# Mutations in a minibinder designed against HypA

The target was the hydrogenase maturation factor HypA from Carboxydothermus.

Target sequence: MHETALMESVLEILRESAKANGIQKITKVKLKVGELTNALPEALELAFEAAKGDLLAKNAVLEIEQVKAQIFCRNCRKISTIDCFSSYCLHCFSSNVKIIAGDELLIDYYEGE

Starting binder sequence: GPKYRVELDAKLSDDGKTLTINVKVTRLDGDDDVTEQTAHVPRDPKTNIYTFVFERDGEVIREFSIKLQ

A model of the two together, with the target as the first chain:
């Protein structure tokens, strides 16, 4: 599953960061997930639970913030919030647009002790 | 033990070949001690290997690699 491989990579990054900072236990992980990534929150939760089985992340909770897709129109220079992959300006309907949010998956922060 | 929040802020280099991750570590339980680190993540485009080099005060504190498929 694509979400499984992604979450394993996220957790590997977090484990190495925790080791570098002397953190013995990760308690919370916060991700920002763009709607355009097609990464489903439920699939990410399942992947997180499957990947967190070591002592470092065993009891960690996952928080997901979904980031809405936003485009900048090069024709009318306005920003549109879009609900799907329809890539056109909602103000002037030009297709000359640039994605400016919603295509990312980012580690926002984690907490630990 | 002490409780921490670790914030990660990633920026891509101008040439698109290196990701720089600024890491801010904040102690939450009293002292508000903040430390900052930088991770440099060069990408090998032939293999999709990303090597994370975490540094503090110019010294490497941890290094590891991830291959994306």
């Amino acid at each position: 599953m694509h979400e499984t491989a992604l979450m394993e990579s996220v957790l590997e990054i977090l484990r190495e960061s925790a080791k570098a900072n002397g953190i013995q236990k990760i308690t919370k992980v916060k991700l920002k997930v763009g709607e355009l990534t097609n990464a489903l929150p439920e699939a990410l939760e399942l992947a997180f639970e499957a990947a967190k089985g070591d002592l470092l992340a065993k009891n960690a909770v996952l928080e997901i913030e979904q980031v809405k897709a936003q485009i900048f129109c090069r024709n009318c220079r306005k920003i549109s919030t879009i609900d799907c992959f329809s890539s056109y300006c909602l103000h002037c309907f030009s297709s000359n647009v640039k994605i400016i949010a919603g295509d990312e998956l980012l580690i926002d922060y984690y907490e630990g002790e | 033990g002490p409780k921490y929040r670790v914030e990660l802020d990633a920026k891509l280099s101008d040439d698109g070949k290196t990701l720089t991750i600024n890491v801010k570590v904040t102690r939450l339980d009293g002292d508000d001690d903040v430390t900052e680190q930088t991770a440099h993540v060069p990408r090998d485009p032939k293999t999709n290997i990303y090597t994370f080099v975490f540094e503090r005060d110019g010294e490497v504190i941890r290094e590891f690699s991830i291959k994306l498929q």

All structures and effects on binding described here are a model's predictions, plausible but never measured.

## I61V/F64Y

I61V/F64Y reduced predicted binding. In the parent, initially the starting design, both residues lay on the binder's fifth strand, facing a target helix: Ile61 against Ala20, and Phe64 against Ile13 and Glu16. Shortening one and adding a hydroxyl to the other may have disturbed this fit, although the candidate could not be placed reliably.

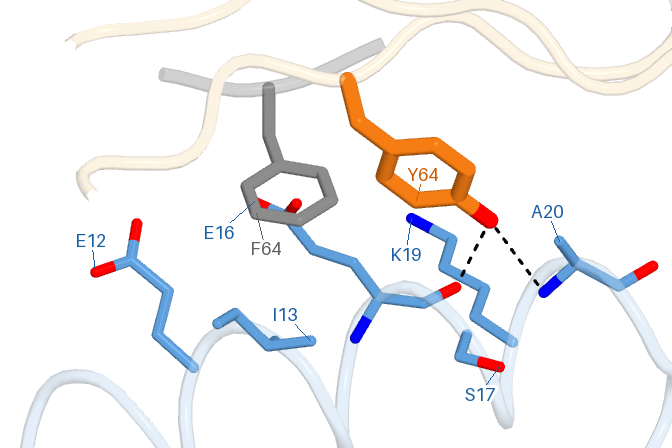
F64Y near target Ile13 and Glu16, with the old side chain gray, the new one orange and target residues blue. Each close-up shows one of several predicted models, with close polar atoms joined by dashes; the text counts only contacts that most of the models share.

## R5F/R62W

Predicted affinity decreased sharply with R5F/R62W. The binder's Arg5, on the first strand, had formed a salt bridge with target Glu111, and its Arg62, on the fifth, with target Glu16. Neutral aromatic rings cannot supply that charge pairing, which may explain why no dependable complex emerged.

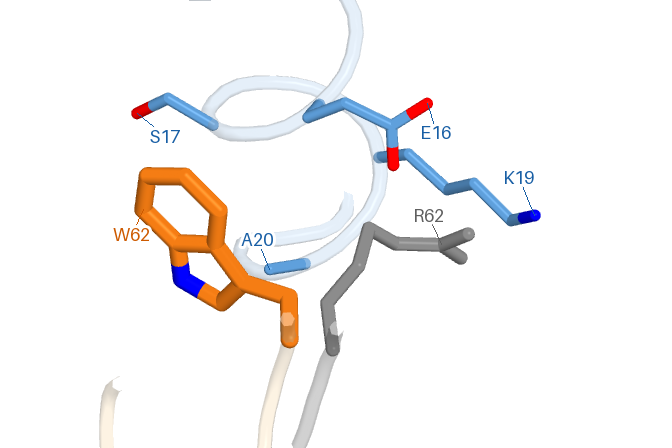
R62W beside target Glu16, Lys19 and Ala20.

## E7S/I61F

E7S/I61F lowered predicted affinity. On the binder's first strand, Glu7 had rested against target Tyr109, whereas the shorter serine only grazed Asp108 and Tyr109. Binder Phe61 reached the same target Ala20 as isoleucine had, while binder Phe54 lost target Ser17. The larger ring thus brought no new partner to offset the lost packing.

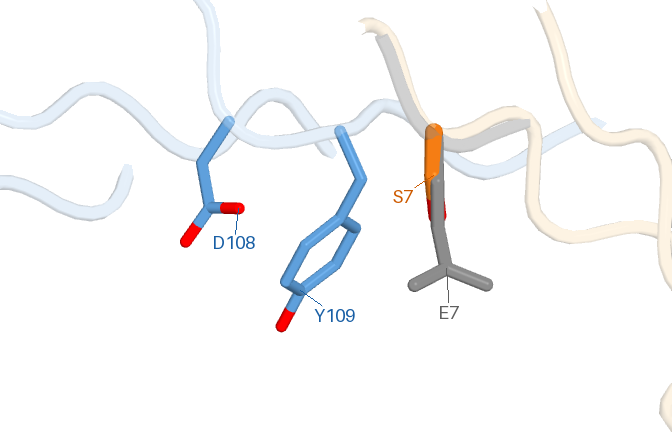
E7S beside target Asp108 and Tyr109.

## R27K/I49T

Predicted binding was essentially unchanged by R27K/I49T. These positions, on the binder's second and fourth strands, made no consistent target contact before or after mutation. The binder's N-terminus gained contacts with target residues Glu111 to Glu113, but without evident benefit, and the parent was retained.

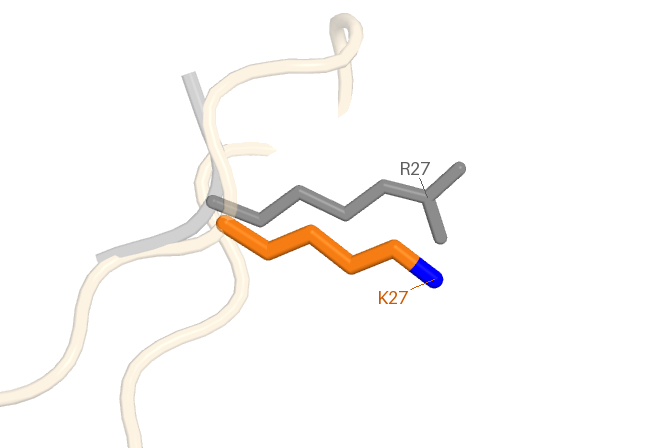
R27K, with no target residue close enough to draw.

## K3D/R5I/F64L

K3D/R5I/F64L greatly reduced predicted binding. The binder's Lys3, in its N-terminal loop, and Arg5 had met target Glu113 and Glu111, respectively. Removing both positive charges and adding a negative one probably suited this acidic tail poorly. Leucine also replaced the ring that had covered target Ile13, and the candidate's placement was uncertain.

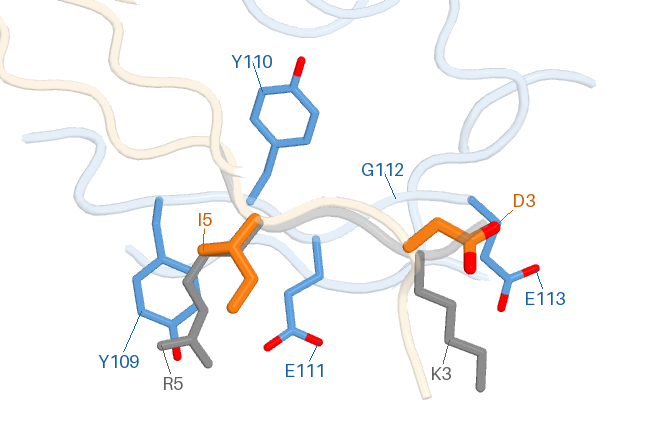
R5I and K3D near target Tyr109, Glu111 and Glu113.

## V34S/A39R

With V34S/A39R, predicted affinity decreased. Neither residue, both on the binder's third strand, had touched the target consistently, and the candidate gave no trustworthy bound structure. The contacts did not explain this result.

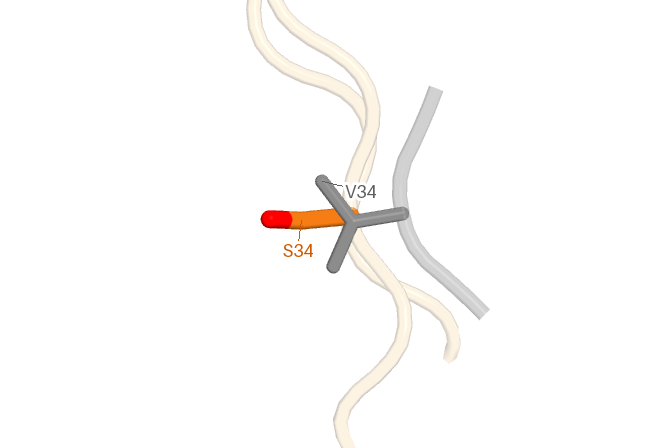
V34S, with no target residue within drawing range.

## K3H/F64V

Predicted binding was reduced by K3H/F64V. Binder His3 hydrogen-bonded to target Glu111 instead of lying against Glu113. The small Val64 still touched target Glu16 but no longer reached Ile13, and binder Leu8 traded target Tyr110 for Ile107. Lost hydrophobic packing may have outweighed the new hydrogen bond.

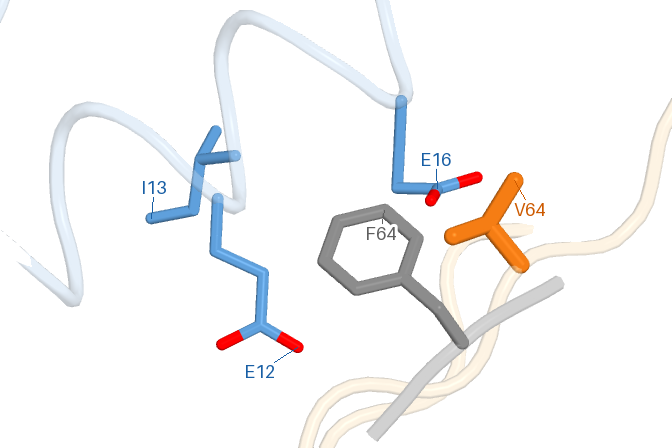
F64V near target Glu12, Ile13 and Glu16.

## E7Y/R62T

E7Y/R62T decreased predicted affinity. Tyrosine added bulk where binder Glu7 had met target Tyr109. Threonine was probably too short to reproduce the reach of binder Arg62 to target Glu16, Lys19 and Ala20. Without a reliable model of the complex, neither explanation could be checked.

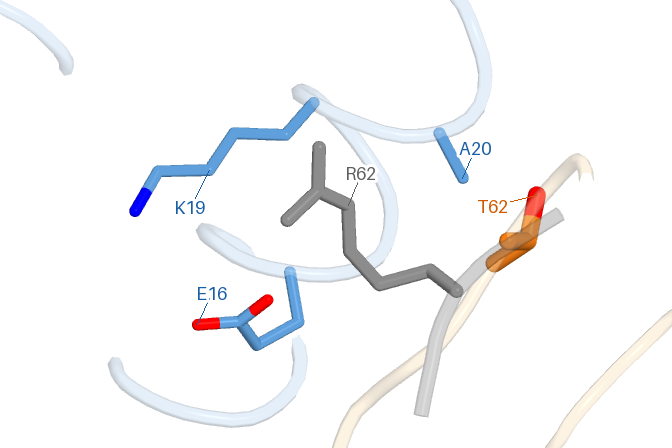
R62T, overlaid on the parent's pose, near target Glu16, Lys19 and Ala20.

## G1L/L8A/L68I

Predicted affinity fell with G1L/L8A/L68I, and the binding mode became uncertain. Near the binder's ends, Gly1 had no consistent partner and Leu68 only brushed target Ser9. Binder Leu8, however, had formed a backbone hydrogen bond with target Asp108 and leaned on Tyr110. Alanine could preserve that bond but presumably little of the packing.

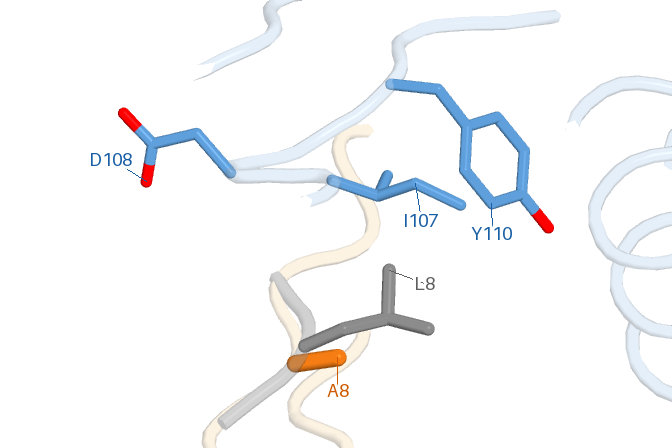
L8A beside target Ile107, Asp108 and Tyr110.

## R5K/V6F/L8A

R5K/V6F/L8A caused a large decrease in predicted affinity. All three mutations lay on the binder's first strand, where Arg5 had paired with target Glu111, and Val6 and Leu8 had both touched target Tyr110. Lysine kept the charge but changed its geometry, while position 6 grew and position 8 shrank. No credible complex was obtained, and their contributions could not be separated.

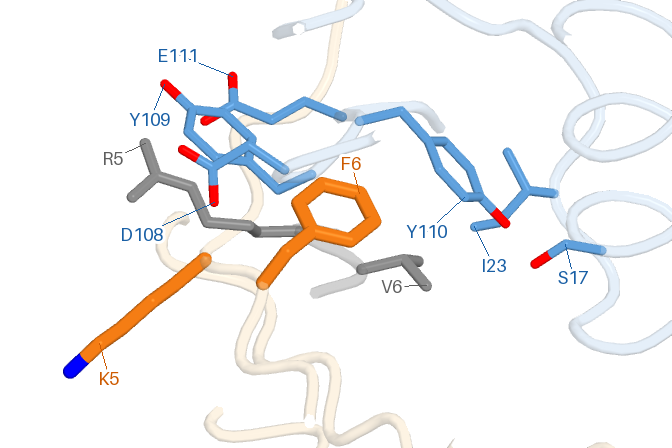
V6F and R5K, overlaid on the parent's pose, near target Ile23, Tyr109, Tyr110 and Glu111.

## V6F/L8F

V6F/L8F improved predicted binding. Both binder positions kept their backbone hydrogen bonds to the target strand and their packing against Tyr110. Phe6 additionally reached target Asn21 and Ile23, and Phe8 reached Leu14 and Ile107, although binder Phe54 lost target Ser17. The rings appeared to fill the largely hydrophobic space between the target's helix and strand.

This candidate became the parent. Since V6F had also appeared in R5K/V6F/L8A, its value evidently depended on the accompanying residues.

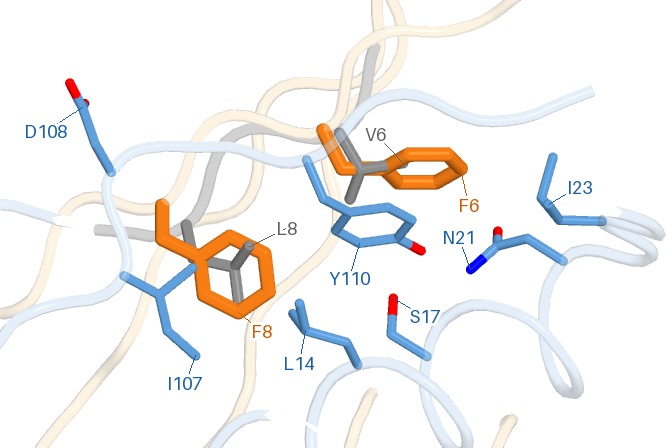
V6F and L8F among target Leu14, Asn21, Ile23, Ile107 and Tyr110.

## P2Y/F6I/F64H

Predicted binding was strongly reduced by P2Y/F6I/F64H. Binder Tyr2, like proline, only skimmed the target's tail. Ile6 kept target Ile23 and Tyr110 but lost Asn21, while His64 gave up target Ile13 and hydrogen-bonded to Glu12. Binder Phe8 also lost target Leu14, and binder Arg62 lost target Ala20, suggesting a general loosening along the helix.

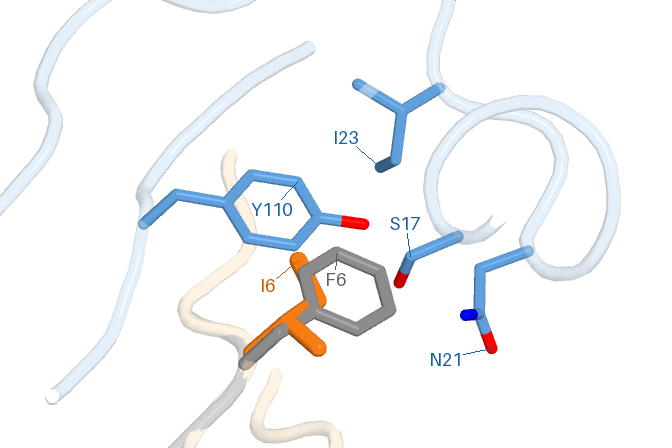
F6I near target Ser17, Asn21, Ile23 and Tyr110.

## K3H/Y4Q/F52M

K3H/Y4Q/F52M reduced predicted binding. Binder His3 hydrogen-bonded to target Glu111 and Glu113. On the first strand, Gln4 kept the backbone bond to target Gly112 but lost tyrosine's contact with Ile23. On the fourth, Met52 still met target Ile13, and Phe54 regained Ser17. The added polar contacts apparently did not compensate for removing two aromatic rings.

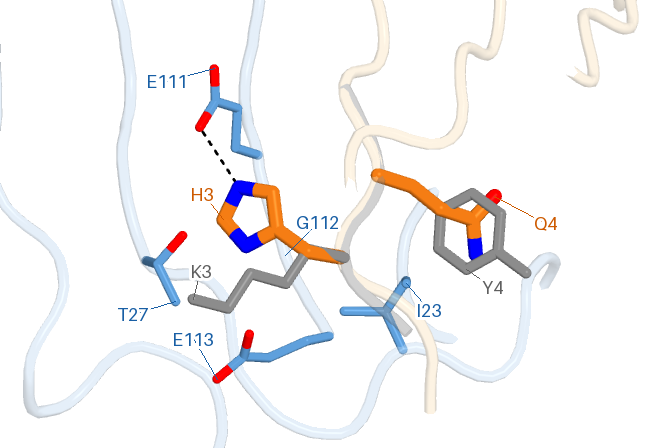
Y4Q and K3H near target Ile23, Glu111, Gly112 and Glu113.

## G1Y/Y4R

G1Y/Y4R led to lower predicted affinity. The binder's first residue remained only marginally in contact with target Glu113. Binder Arg4 preserved the contacts with target Ile23 and Gly112 and added a hydrogen bond to the backbone of Asn21. These contacts offered no clear reason for the decrease.

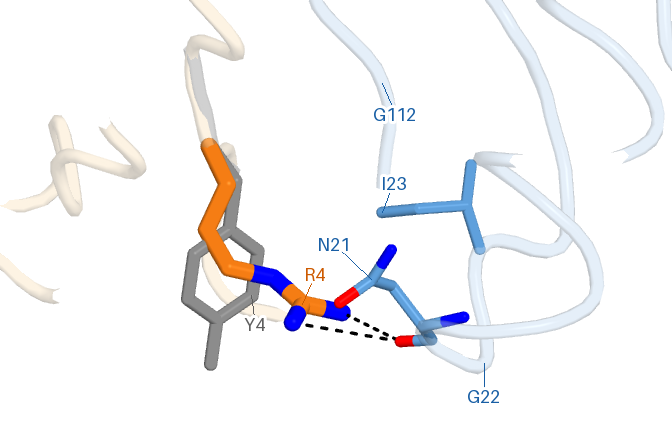
Y4R near target Asn21, Ile23 and Gly112.

## F6Q/F8L/F64M

Predicted affinity decreased markedly with F6Q/F8L/F64M. The candidate lacked the binder rings that had covered target Ile23, Leu14, Tyr110 and Ile13, and it could not be positioned with confidence. Polar glutamine was probably a poor match for Ile23 and Tyr110, while leucine and methionine offered less flat surface for packing.

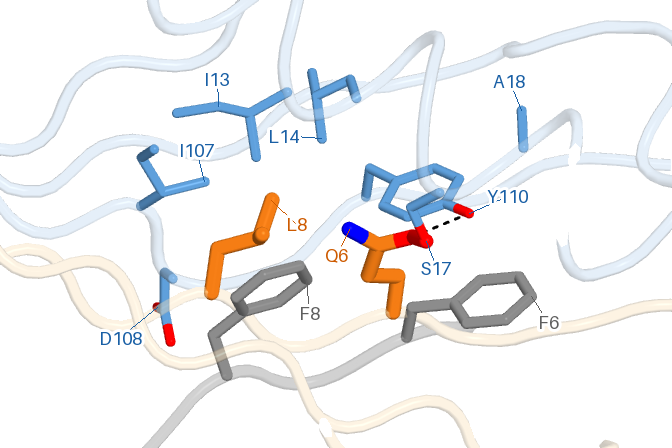
F6Q and F8L near target Leu14, Ser17, Ile107 and Tyr110.

## F6L/F8Q/F52L

F6L/F8Q/F52L severely reduced predicted binding, leaving the bound arrangement unresolved. Glutamine put a polar amide where binder Phe8 had met target Leu14, Ile107 and Tyr110, a likely mismatch. The leucines also replaced the binder's rings beside target Ile23 and Ile13.

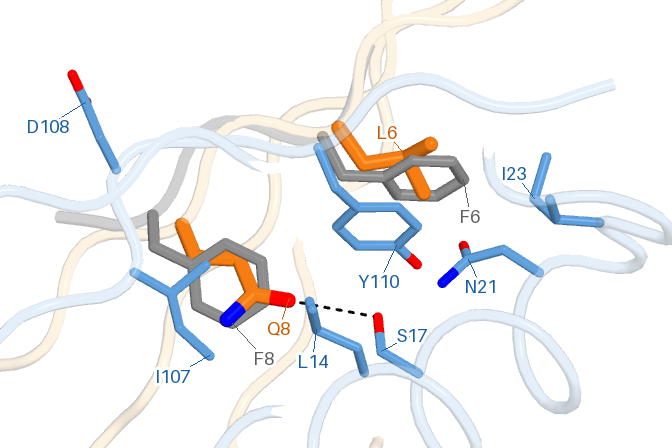
F8Q and F6L near target Leu14, Ile23, Ile107 and Tyr110.

## R62Y/F64R

R62Y/F64R left predicted binding about the same. Binder Tyr62 hydrogen-bonded to target Glu16 and lay against Lys19 and Ala20. Arg64 took over the salt bridge with Glu16, along with the unfavorable proximity to Lys19 that Arg62 had in this parent. Target Ile13 lost binder residues 64 and 66 but gained Phe8, while binder Phe52 and Phe54 reached target Glu16. Gains and losses seemed to cancel, and the parent stayed.

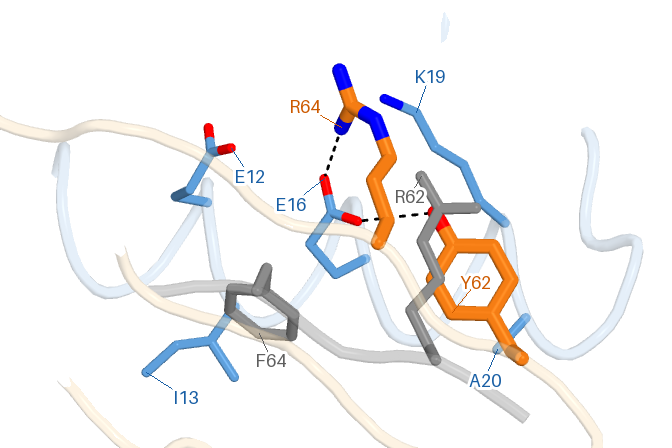
R62Y and F64R near target Ile13, Glu16, Lys19 and Ala20.

## F6V/F64Y

Under F6V/F64Y, predicted affinity decreased. Binder Val6 retained target Tyr110 but fell short of Asn21 and Ile23, while Tyr64 kept Glu16 but lost Ile13. Elsewhere, binder Lys3, Gln37 and Phe52 lost target Glu113, Asn21 and Ile13, respectively. Poorer coverage of the target's hydrophobic side chains was a plausible cause.

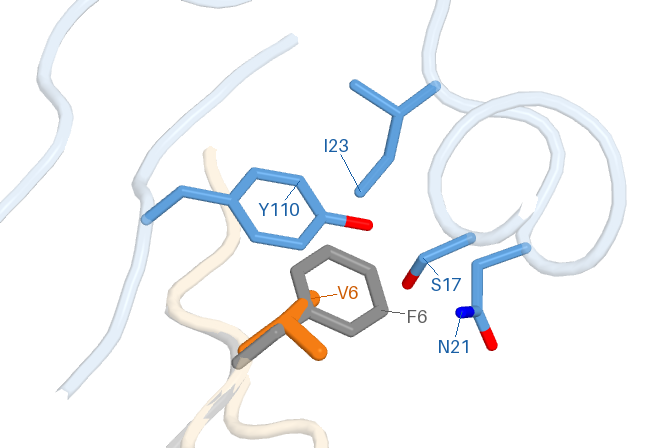
F6V near target Asn21, Ile23 and Tyr110.

## P42T/R62H/I66M

P42T/R62H/I66M greatly improved predicted binding. Position 42, on the binder's third strand, remained without a consistent target contact. On the fifth strand, His62 replaced the salt bridge to target Glu16 with a hydrogen bond and still touched Ala20, without arginine's charge close to Lys19. The longer Met66 kept target Glu12 and Ile13 and extended to Ser9. Binder Phe54 regained target Ser17, although binder Arg5 now lay near the like-charged target Lys28.

Less repulsion at Lys19 and broader helix coverage may both have helped, but no mutation was tested alone. All three were carried forward.

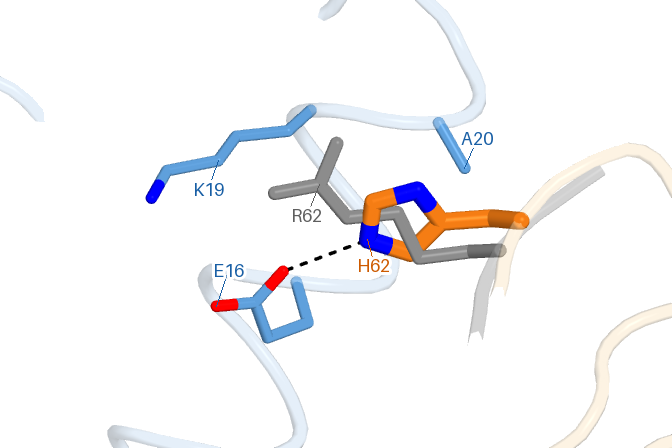
R62H beside target Glu16, Lys19 and Ala20.

## The resulting design

The best design combined V6F/L8F with P42T/R62H/I66M. Its predicted binding was greatly improved over the start, and its interface was modelled with confidence.

Final binder sequence: GPKYRFEFDAKLSDDGKTLTINVKVTRLDGDDDVTEQTAHVTRDPKTNIYTFVFERDGEVIHEFSMKLQ

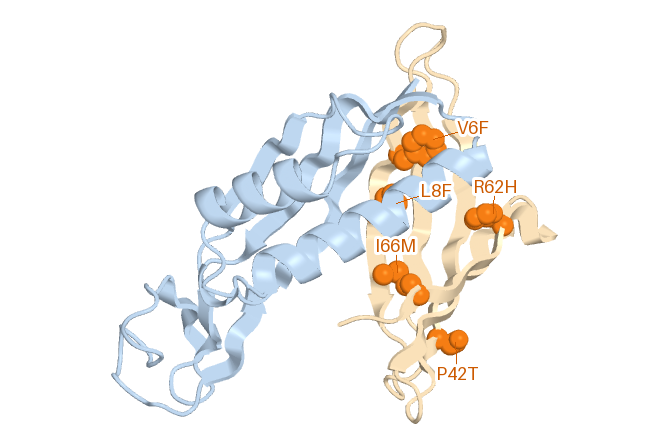
The final complex, with the target pale blue, the binder pale orange and side chains differing from the start as orange spheres.

## What the predictions favored against HypA

The predictions favored a binder that paired with the target's C-terminal strand while covering the adjacent helix. Backbone hydrogen bonds joined binder positions 4, 6 and 8 to target Gly112, Tyr110 and Asp108. Phenylalanines at 6 and 8 together reached target Leu14, Ile23, Ile107 and Tyr110. Binder Lys3 and Arg5 complemented the acidic tail, with Tyr4 and Glu7 retained alongside them.

Along the helix, the favored arrangement placed binder Phe52, Phe64 and Met66 over target Ile13, Phe54 against Ser17, and Gln37 in a hydrogen bond with Asn21. Position 62 suited a side chain able to bond with target Glu16, such as histidine, and a salt bridge there was not essential.

The predictions argued against smaller or polar replacements for the rings at 6 and 8, removing positive charge opposite the acidic tail, and uncovering target Ile13 without compensation. Extra hydrogen bonds did not by themselves ensure better predicted binding. Because every candidate carried several mutations, these preferences applied to combinations more securely than to any single residue.